# Side chain swaps in a minibinder against an Actinomycetota tRNA-binding protein

Target, a tRNA-binding protein or one domain of it: MELLPDVDPDSFFAVDMRVGRVEAVEAFPEARKPAWKLTVDFGPEVGVRRTSAQVTNYAPEALVGSLVVGAMNLGARRIAGFRSEFLILGALAPDSTVHLLEVPEGVERGWRIG

Starting minibinder, 74 residues: SEKMEKILEIDFNPFFFQANGDEELFKLILENLSPEEVKEIGKEMGPDFLEAYEKLEKNGEEITYENIEKIIEQ

The two are predicted to dock like this:
């Protein structure tokens, strides 16, 4: 996998990435691909947002209460009728398994990444 | 085809798919692939899309994301 071409640093800083805390995980049986619906609290300025994420390799109990990273301003998307409001971030393994980025305890929801 | 391979890459990558969603993916399919290619990729993407596409085609209805989604959501 080759390195992607250089981008302008302003393009990177234009993506608003924030720490959020997972409040709820719900089944998403309508999705073509195994996925959870996640409700995530991104602090008082951004608020609570919902997304779908292909992270069923995590049990809901492992997700609720954890800190995650979201890209917040890519625009909402529809996935199987569900309005997905942000993109959760993780590392993609060669087999397409998603490994969520971990955030240390002590970091507060709503803090920006960057 | 090259276009088909690019569309499948979006569908297979969880981050690309989640960033684009069903609407953008279906629009890319409808805008860039021939009817034969649409039916072929529909077999890979699951029966709901293909069945909705074929129903609209049979009825002579406009084939748009909105019309496909209405059938799938019923």
């Amino acid at each position: 996998m080759e390195l992607l071409p250089d981008v302008d640093p302003d393009s990177f800083f234009a993506v608003d990435m924030r720490v959020g805390r997972v409040e709820a995980v719900e089944a998403f049986p309508e999705a073509r691909k195994p996925a959870w619906k996640l409700t995530v609290d991104f602090g008082p300025e951004v608020g609570v947002r919902r997304t779908s994420a292909q992270v069923t390799n995590y049990a809901p109990e492992a997700l609720v209460g954890s800190l995650v990273v979201g890209a917040m301003n890519l625009g909402a998307r529809r996935i199987a009728g569900f309005r997905s409001e942000f993109l959760i971030l993780g590392a993609l393994a060669p087999d397409s398994t998603v490994h969520l980025l971990e955030v240390p305890e002590g970091v507060e929801r709503g803090w920006r990444i960057g | 085809s090259e276009k088909m391979e690019k569309i499948l890459e979006i569908d297979f990558n969880p981050f690309f798919f989640q960033a684009n969603g069903d609407e953008e993916l279906f629009k890319l399919i409808l805008e860039n692939l021939s009817p034969e290619e649409v039916k072929e990729i529909g077999k890979e993407m699951g029966p709901d899309f293909l069945e909705a596409y074929e129903k609209l085609e049979k009825n002579g209805e406009e084939i748009t994301y909105e019309n496909i989604e209405k059938i799938i959501e019923q």

The site combines a hydrophobic patch (target L89, G90, L92 and V98) with two basic stretches: a loop carrying R32 and K33, and a strand where R77 and R78 precede I79. Binder helix 2 covers the patch and reaches target S52, Q54 and I79, while helix 1 meets the loop and helix 3 meets the strand.

All structures and binding effects here come from a prediction model, so treat them as plausible guesses rather than measurements. Each mutant is compared with the parent sequence, meaning the best design up to that point.

## Helix 2 and the start of helix 3

N20->L replaces a helix 2 asparagine that only grazes target R77. The predicted effect is strongly negative. The model cannot place this mutant reliably, and the faint original contact does not explain why.

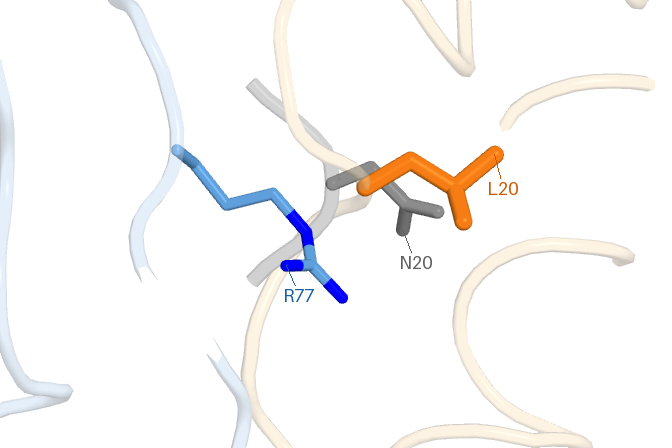
N20->L laid onto the parent's pose near target R77, with the old side chain gray, the new one orange and target residues blue. Here and below, any dashes link polar atoms that lie close in one sampled model; the description keeps to bonds found in a majority of the models.

N20->W puts a much larger residue in the same spot beside R77. Predicted binding is essentially unchanged. The tryptophan also just brushes R77, while binder Q18 settles against target S52 and binder D22 gains a salt bridge to target R32. Since tryptophan is tolerated, neither bulk nor hydrophobicity alone seems to account for the leucine result.

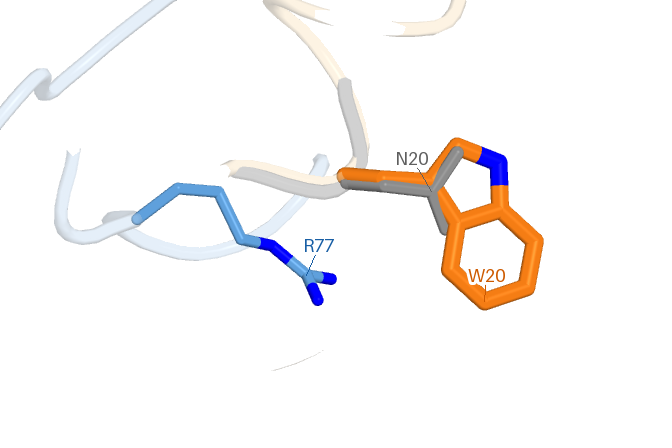
N20->W beside target R77.

Q18->Y changes the helix 2 glutamine that hydrogen bonds to target S52. This mutant is expected to be a much weaker binder, and no dependable pose emerges. A rigid ring probably cannot put its polar group where the slim, flexible glutamine puts its amide.

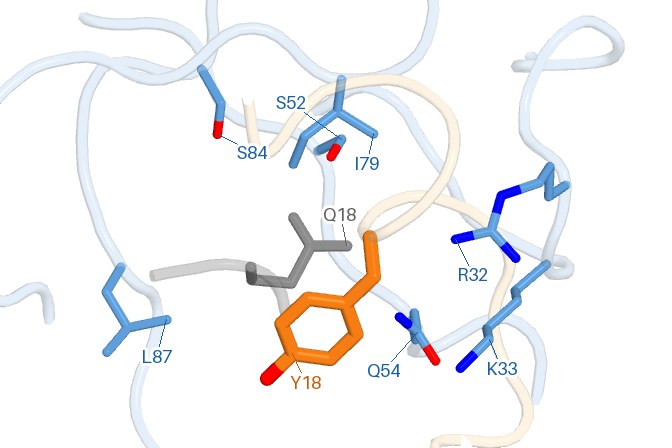
Q18->Y overlaid on the parent's pose, among target residues including S52, Q54 and I79.

D22->I alters a helix 3 aspartate that lies against target I79, pairs backbone to backbone with R78 and hydrogen bonds to the backbone of A80. The swap is predicted to destabilize the complex severely. The new arrangement is uncertain, but an isoleucine side chain cannot accept the hydrogen bond from A80, which is a likely cause.

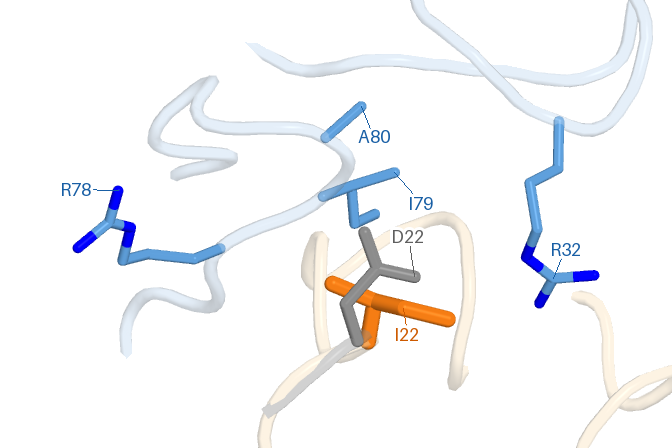
D22->I laid onto the parent's pose, with target R32, R78, I79 and A80.

F15->Y adds a hydroxyl to the helix 2 ring that rests on target L89, G90, L92 and V98. The mutant is predicted to bind far worse, with no trustworthy placement. Presumably the hydroxyl crowds the patch or is buried without a polar partner.

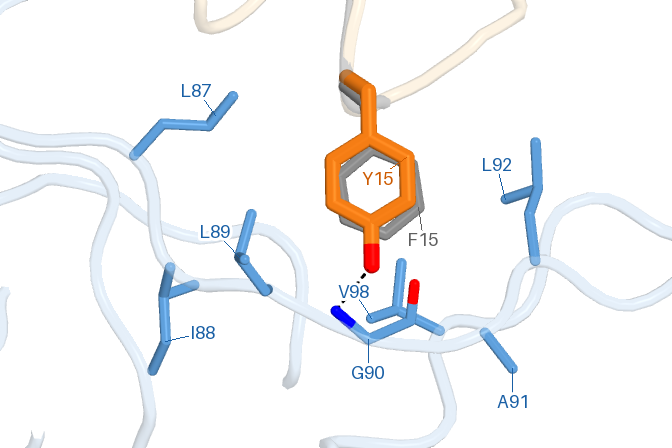
F15->Y at the target patch around L89, G90, L92 and V98.

## The R32/K33 loop and its neighbors

D11->W removes a helix 1 carboxylate that forms salt bridges with target R32 and K33, at a position whose backbone also hydrogen bonds to K33. The predicted effect is positive, and this mutant becomes the parent sequence.

W11 keeps the backbone bond and lies against both basic residues, whose long aliphatic stems and cationic tips make good partners for an aromatic ring. Target R32 also picks up contact with binder F26 and a salt bridge with binder D48, while losing its bond to the backbone of binder M45. Binder Q18 now touches target Q54. The benefit may come from the ring and this rearrangement together.

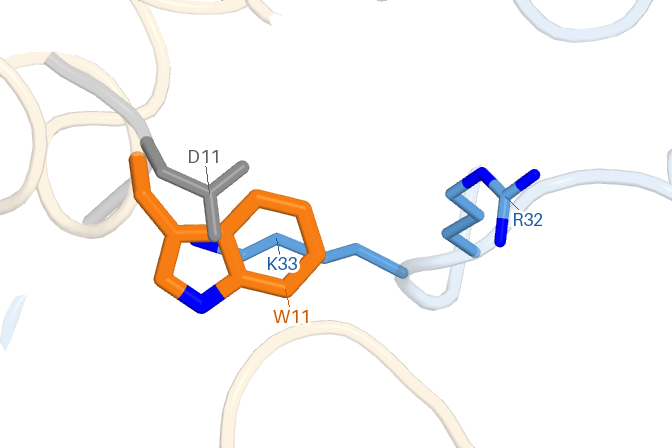
D11->W with target R32 and K33.

Q18->Y comes up again in the W11 background, where the glutamine hydrogen bonds to the side chain and backbone of target S52 and sits against S52 and Q54. The predicted effect is again strongly negative. The pose is unresolved here too, suggesting that the fit around S52 matters in both backgrounds.

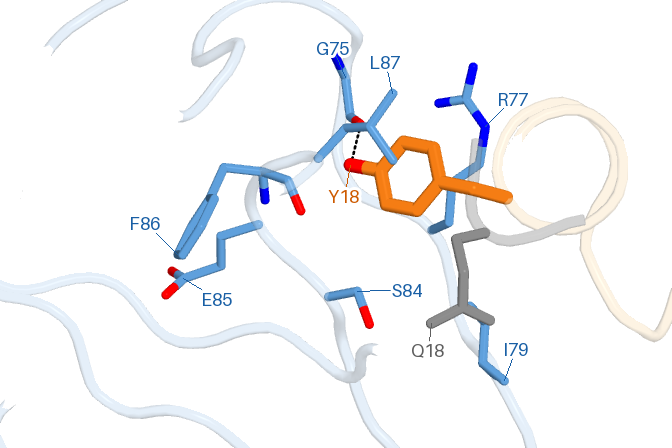
Q18->Y with target residues including R77, I79, S84 and L87.

W11->Y shrinks the ring lying across target R32 and K33. The swap is predicted to be neutral, so W11 stays. Tyrosine keeps the contact and backbone bond with K33 but not the R32 contact, and binder Q18 loses touch with target Q54. Neither loss appears costly.

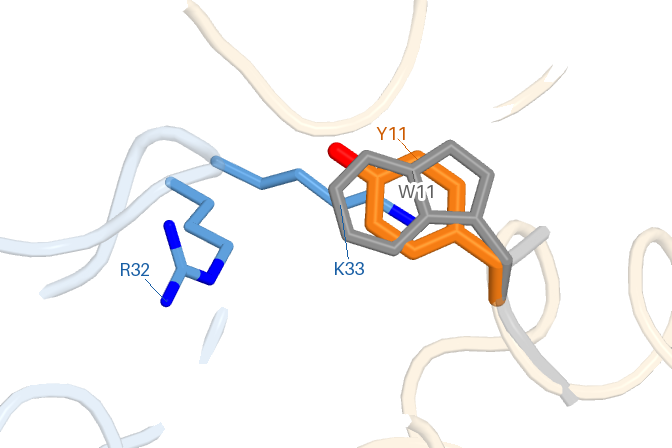
W11->Y next to target R32 and K33.

## Helix 3, facing R78 and R32

E23->D shortens a binder side chain that hardly reaches target R78. Expected binding stays about level, and the swap is not kept. The aspartate is just as peripheral, which probably explains the indifference, although the backbone of binder F12 gains a hydrogen bond to target S96.

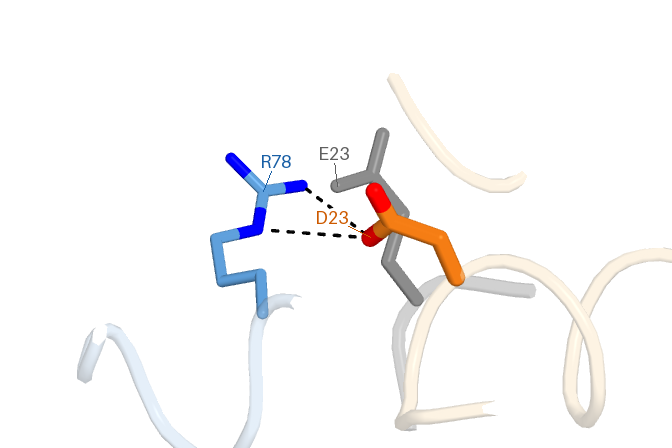
E23->D near target R78.

D22->W returns to the aspartate that contacts target I79 and bonds to the backbones of R78 and A80. A far weaker binder is expected, and the model settles on no convincing complex. With both isoleucine and tryptophan faring badly, the position seems to need a small hydrogen bond acceptor, perhaps helped by negative charge among the target's arginines.

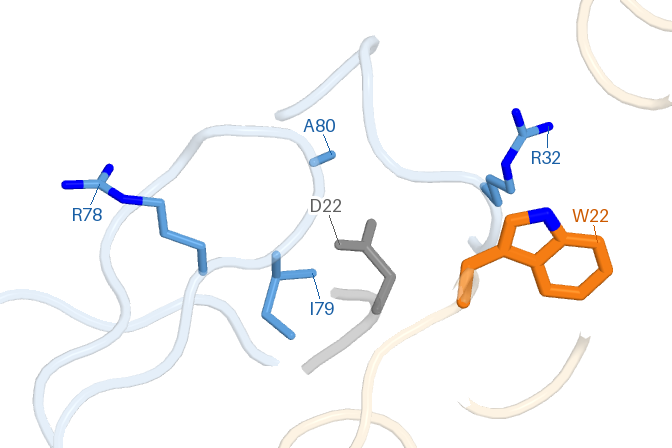
D22->W with target R32, R78, I79 and A80.

F26->R replaces a helix 3 ring that leans on target R32. This is predicted to destabilize the complex. The new arginine sits close to R32, so charge repulsion is the likely problem. Binder M45 regains its backbone bond to R32, but binder Q18 loses its bond to the target S52 backbone and its contact with Q54.

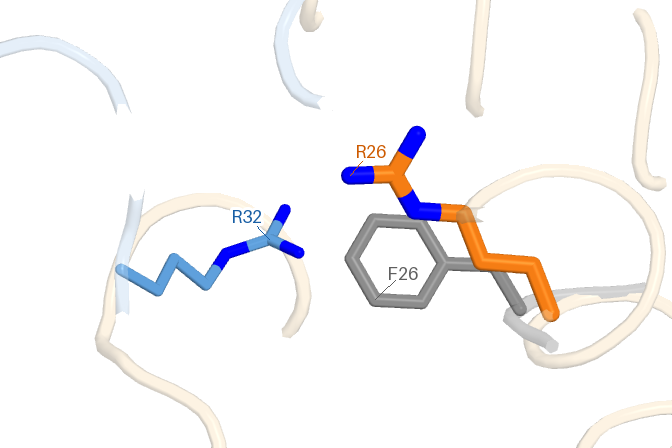
F26->R beside target R32.

## Around I79 and the outer helices

F17->Y adds a hydroxyl to a helix 2 ring that, in the current parent, only skims target Q54 and I79. The mutant is predicted to bind far better and becomes the parent sequence, carrying W11 and Y17.

The tyrosine makes fuller contact with I79, the binder F12 backbone bonds to target S96, and binder Q18 gives up its Q54 contact. Better seating on I79 may contribute, but the contacts do not fully explain so large a gain: the hydroxyl shows no target partner, and the S96 bond also appears with the neutral E23->D.

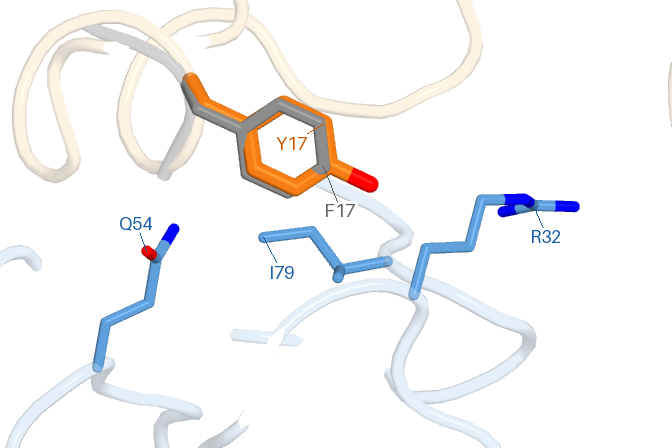
F17->Y with target R32, Q54 and I79.

M45->I changes a helix 4 residue in marginal contact with target R32. The result is expected to be a stronger binder, so I45 joins the parent sequence. Isoleucine is equally marginal there, and the contacts offer no explanation. An effect on the binder's own packing is one possibility.

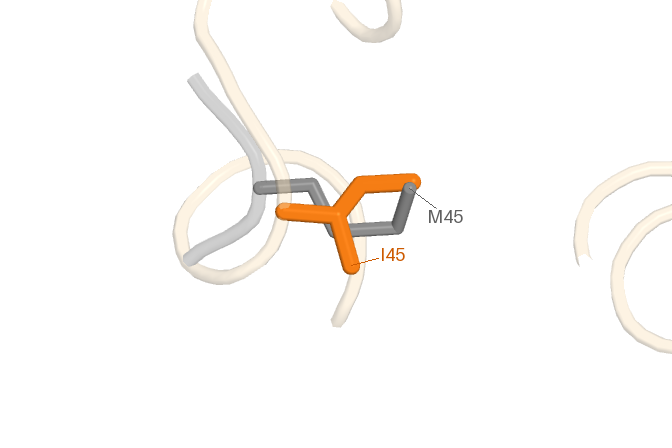
M45->I, with no target residue close enough to be drawn.

E73->D shortens a helix 6 residue that has no consistent contact with the target. Predicted binding hardly moves, and E73 is retained. D73 does form a salt bridge with target R78, but ion pairs at an interface edge often repay little more than the cost of shedding water, which may be the case here.

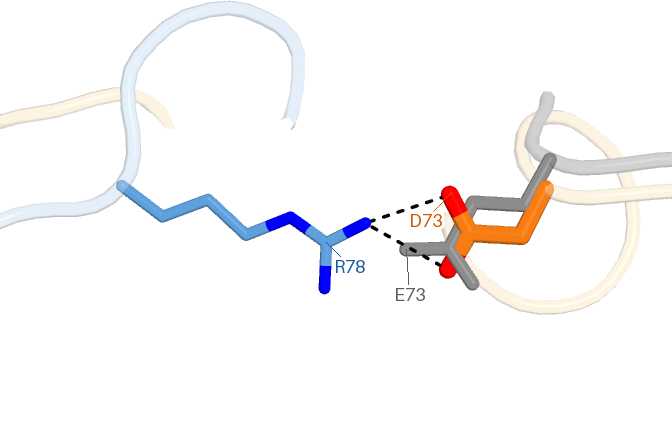
E73->D and target R78.

## The basic loop and the hydrophobic patch

W11->Y is now made alongside Y17 and I45, with the tryptophan still lying against target R32 and K33. The predicted effect is neutral, and the parent keeps W11. This time tyrosine contacts both residues and holds the backbone bond to K33, while the binder N20 backbone gains a bond to target R77. Either ring apparently suits this loop.

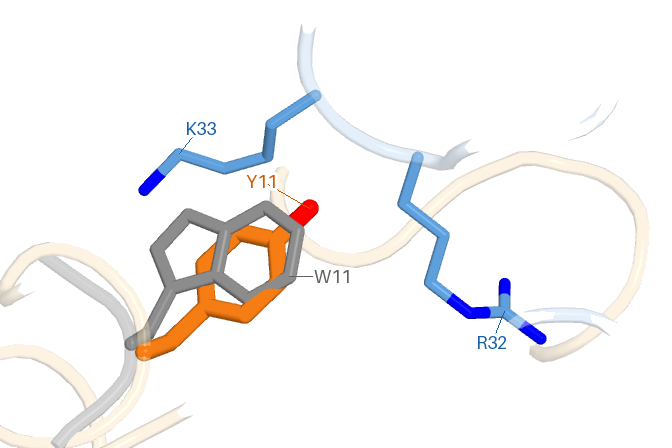
W11->Y with target R32 and K33.

P14->L replaces the helix 2 proline nestled against target Q54, L92 and V98. The swap is predicted to destabilize the complex greatly, leaving no reliable pose to inspect. Leucine may be too large for the space, and it also lacks the backbone constraint with which proline could shape this part of the helix.

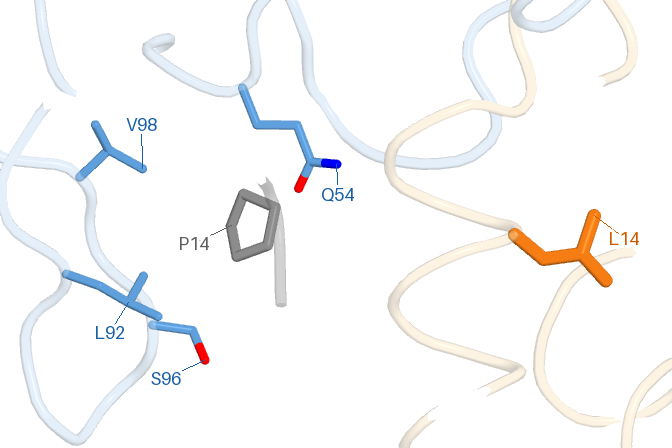
P14->L laid onto the parent's pose, with target Q54, L92, S96 and V98.

I72->E puts a charge at a helix 6 position that scarcely reaches target R32. The mutant is predicted to bind much worse. E72 forms a salt bridge with R32, but binder D48 loses its own, so one ion pair simply replaces another. Removing the isoleucine may also disturb the binder's hydrophobic packing.

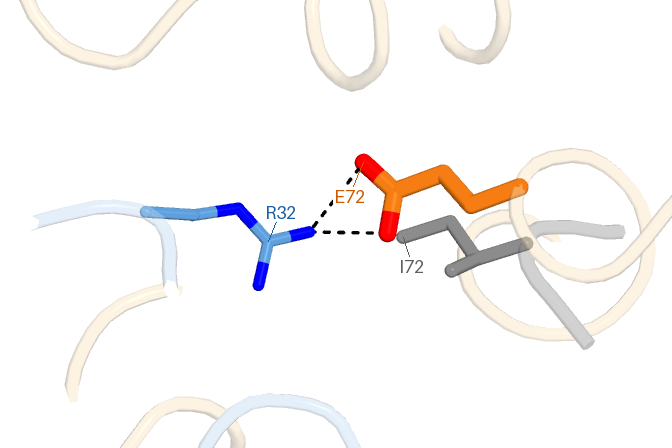
I72->E near target R32.

## The whole interface

The best design overall is D11->W/F17->Y/M45->I, which has a confidently modelled interface and is predicted to bind far better than the start.

Its sequence: SEKMEKILEIWFNPFFYQANGDEELFKLILENLSPEEVKEIGKEIGPDFLEAYEKLEKNGEEITYENIEKIIEQ

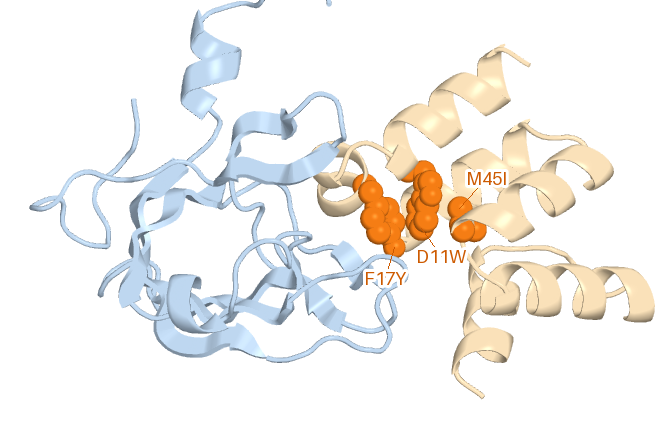
The final complex, with the target pale blue, the binder pale orange and the side chains that differ from the start as orange spheres.

The predictions favor a closely fitted helix 2: compact P14 and nonpolar F15 on the target's L92/V98 patch, the Q18 amide bonded to target S52, and tyrosine at 17 against target I79. Just beyond it, they favor the small, acidic D22 for gripping the target backbone around R78 and A80.

At the target's R32/K33 loop, the preferred arrangement is tryptophan or tyrosine at binder position 11, with F26 against R32 and D48 supplying a countercharge. Isoleucine is favored over methionine at 45 and over glutamate at 72, although both positions make little target contact.

The predictions argue against leucine at 14 or 20, tyrosine at 15 or 18, hydrophobic replacements at 22, and a positive charge at 26. They also give little reason to chase salt bridges on this basic surface, since the new ones at 72 and 73 bring no predicted gain, while trading those at 11 for an aromatic ring does.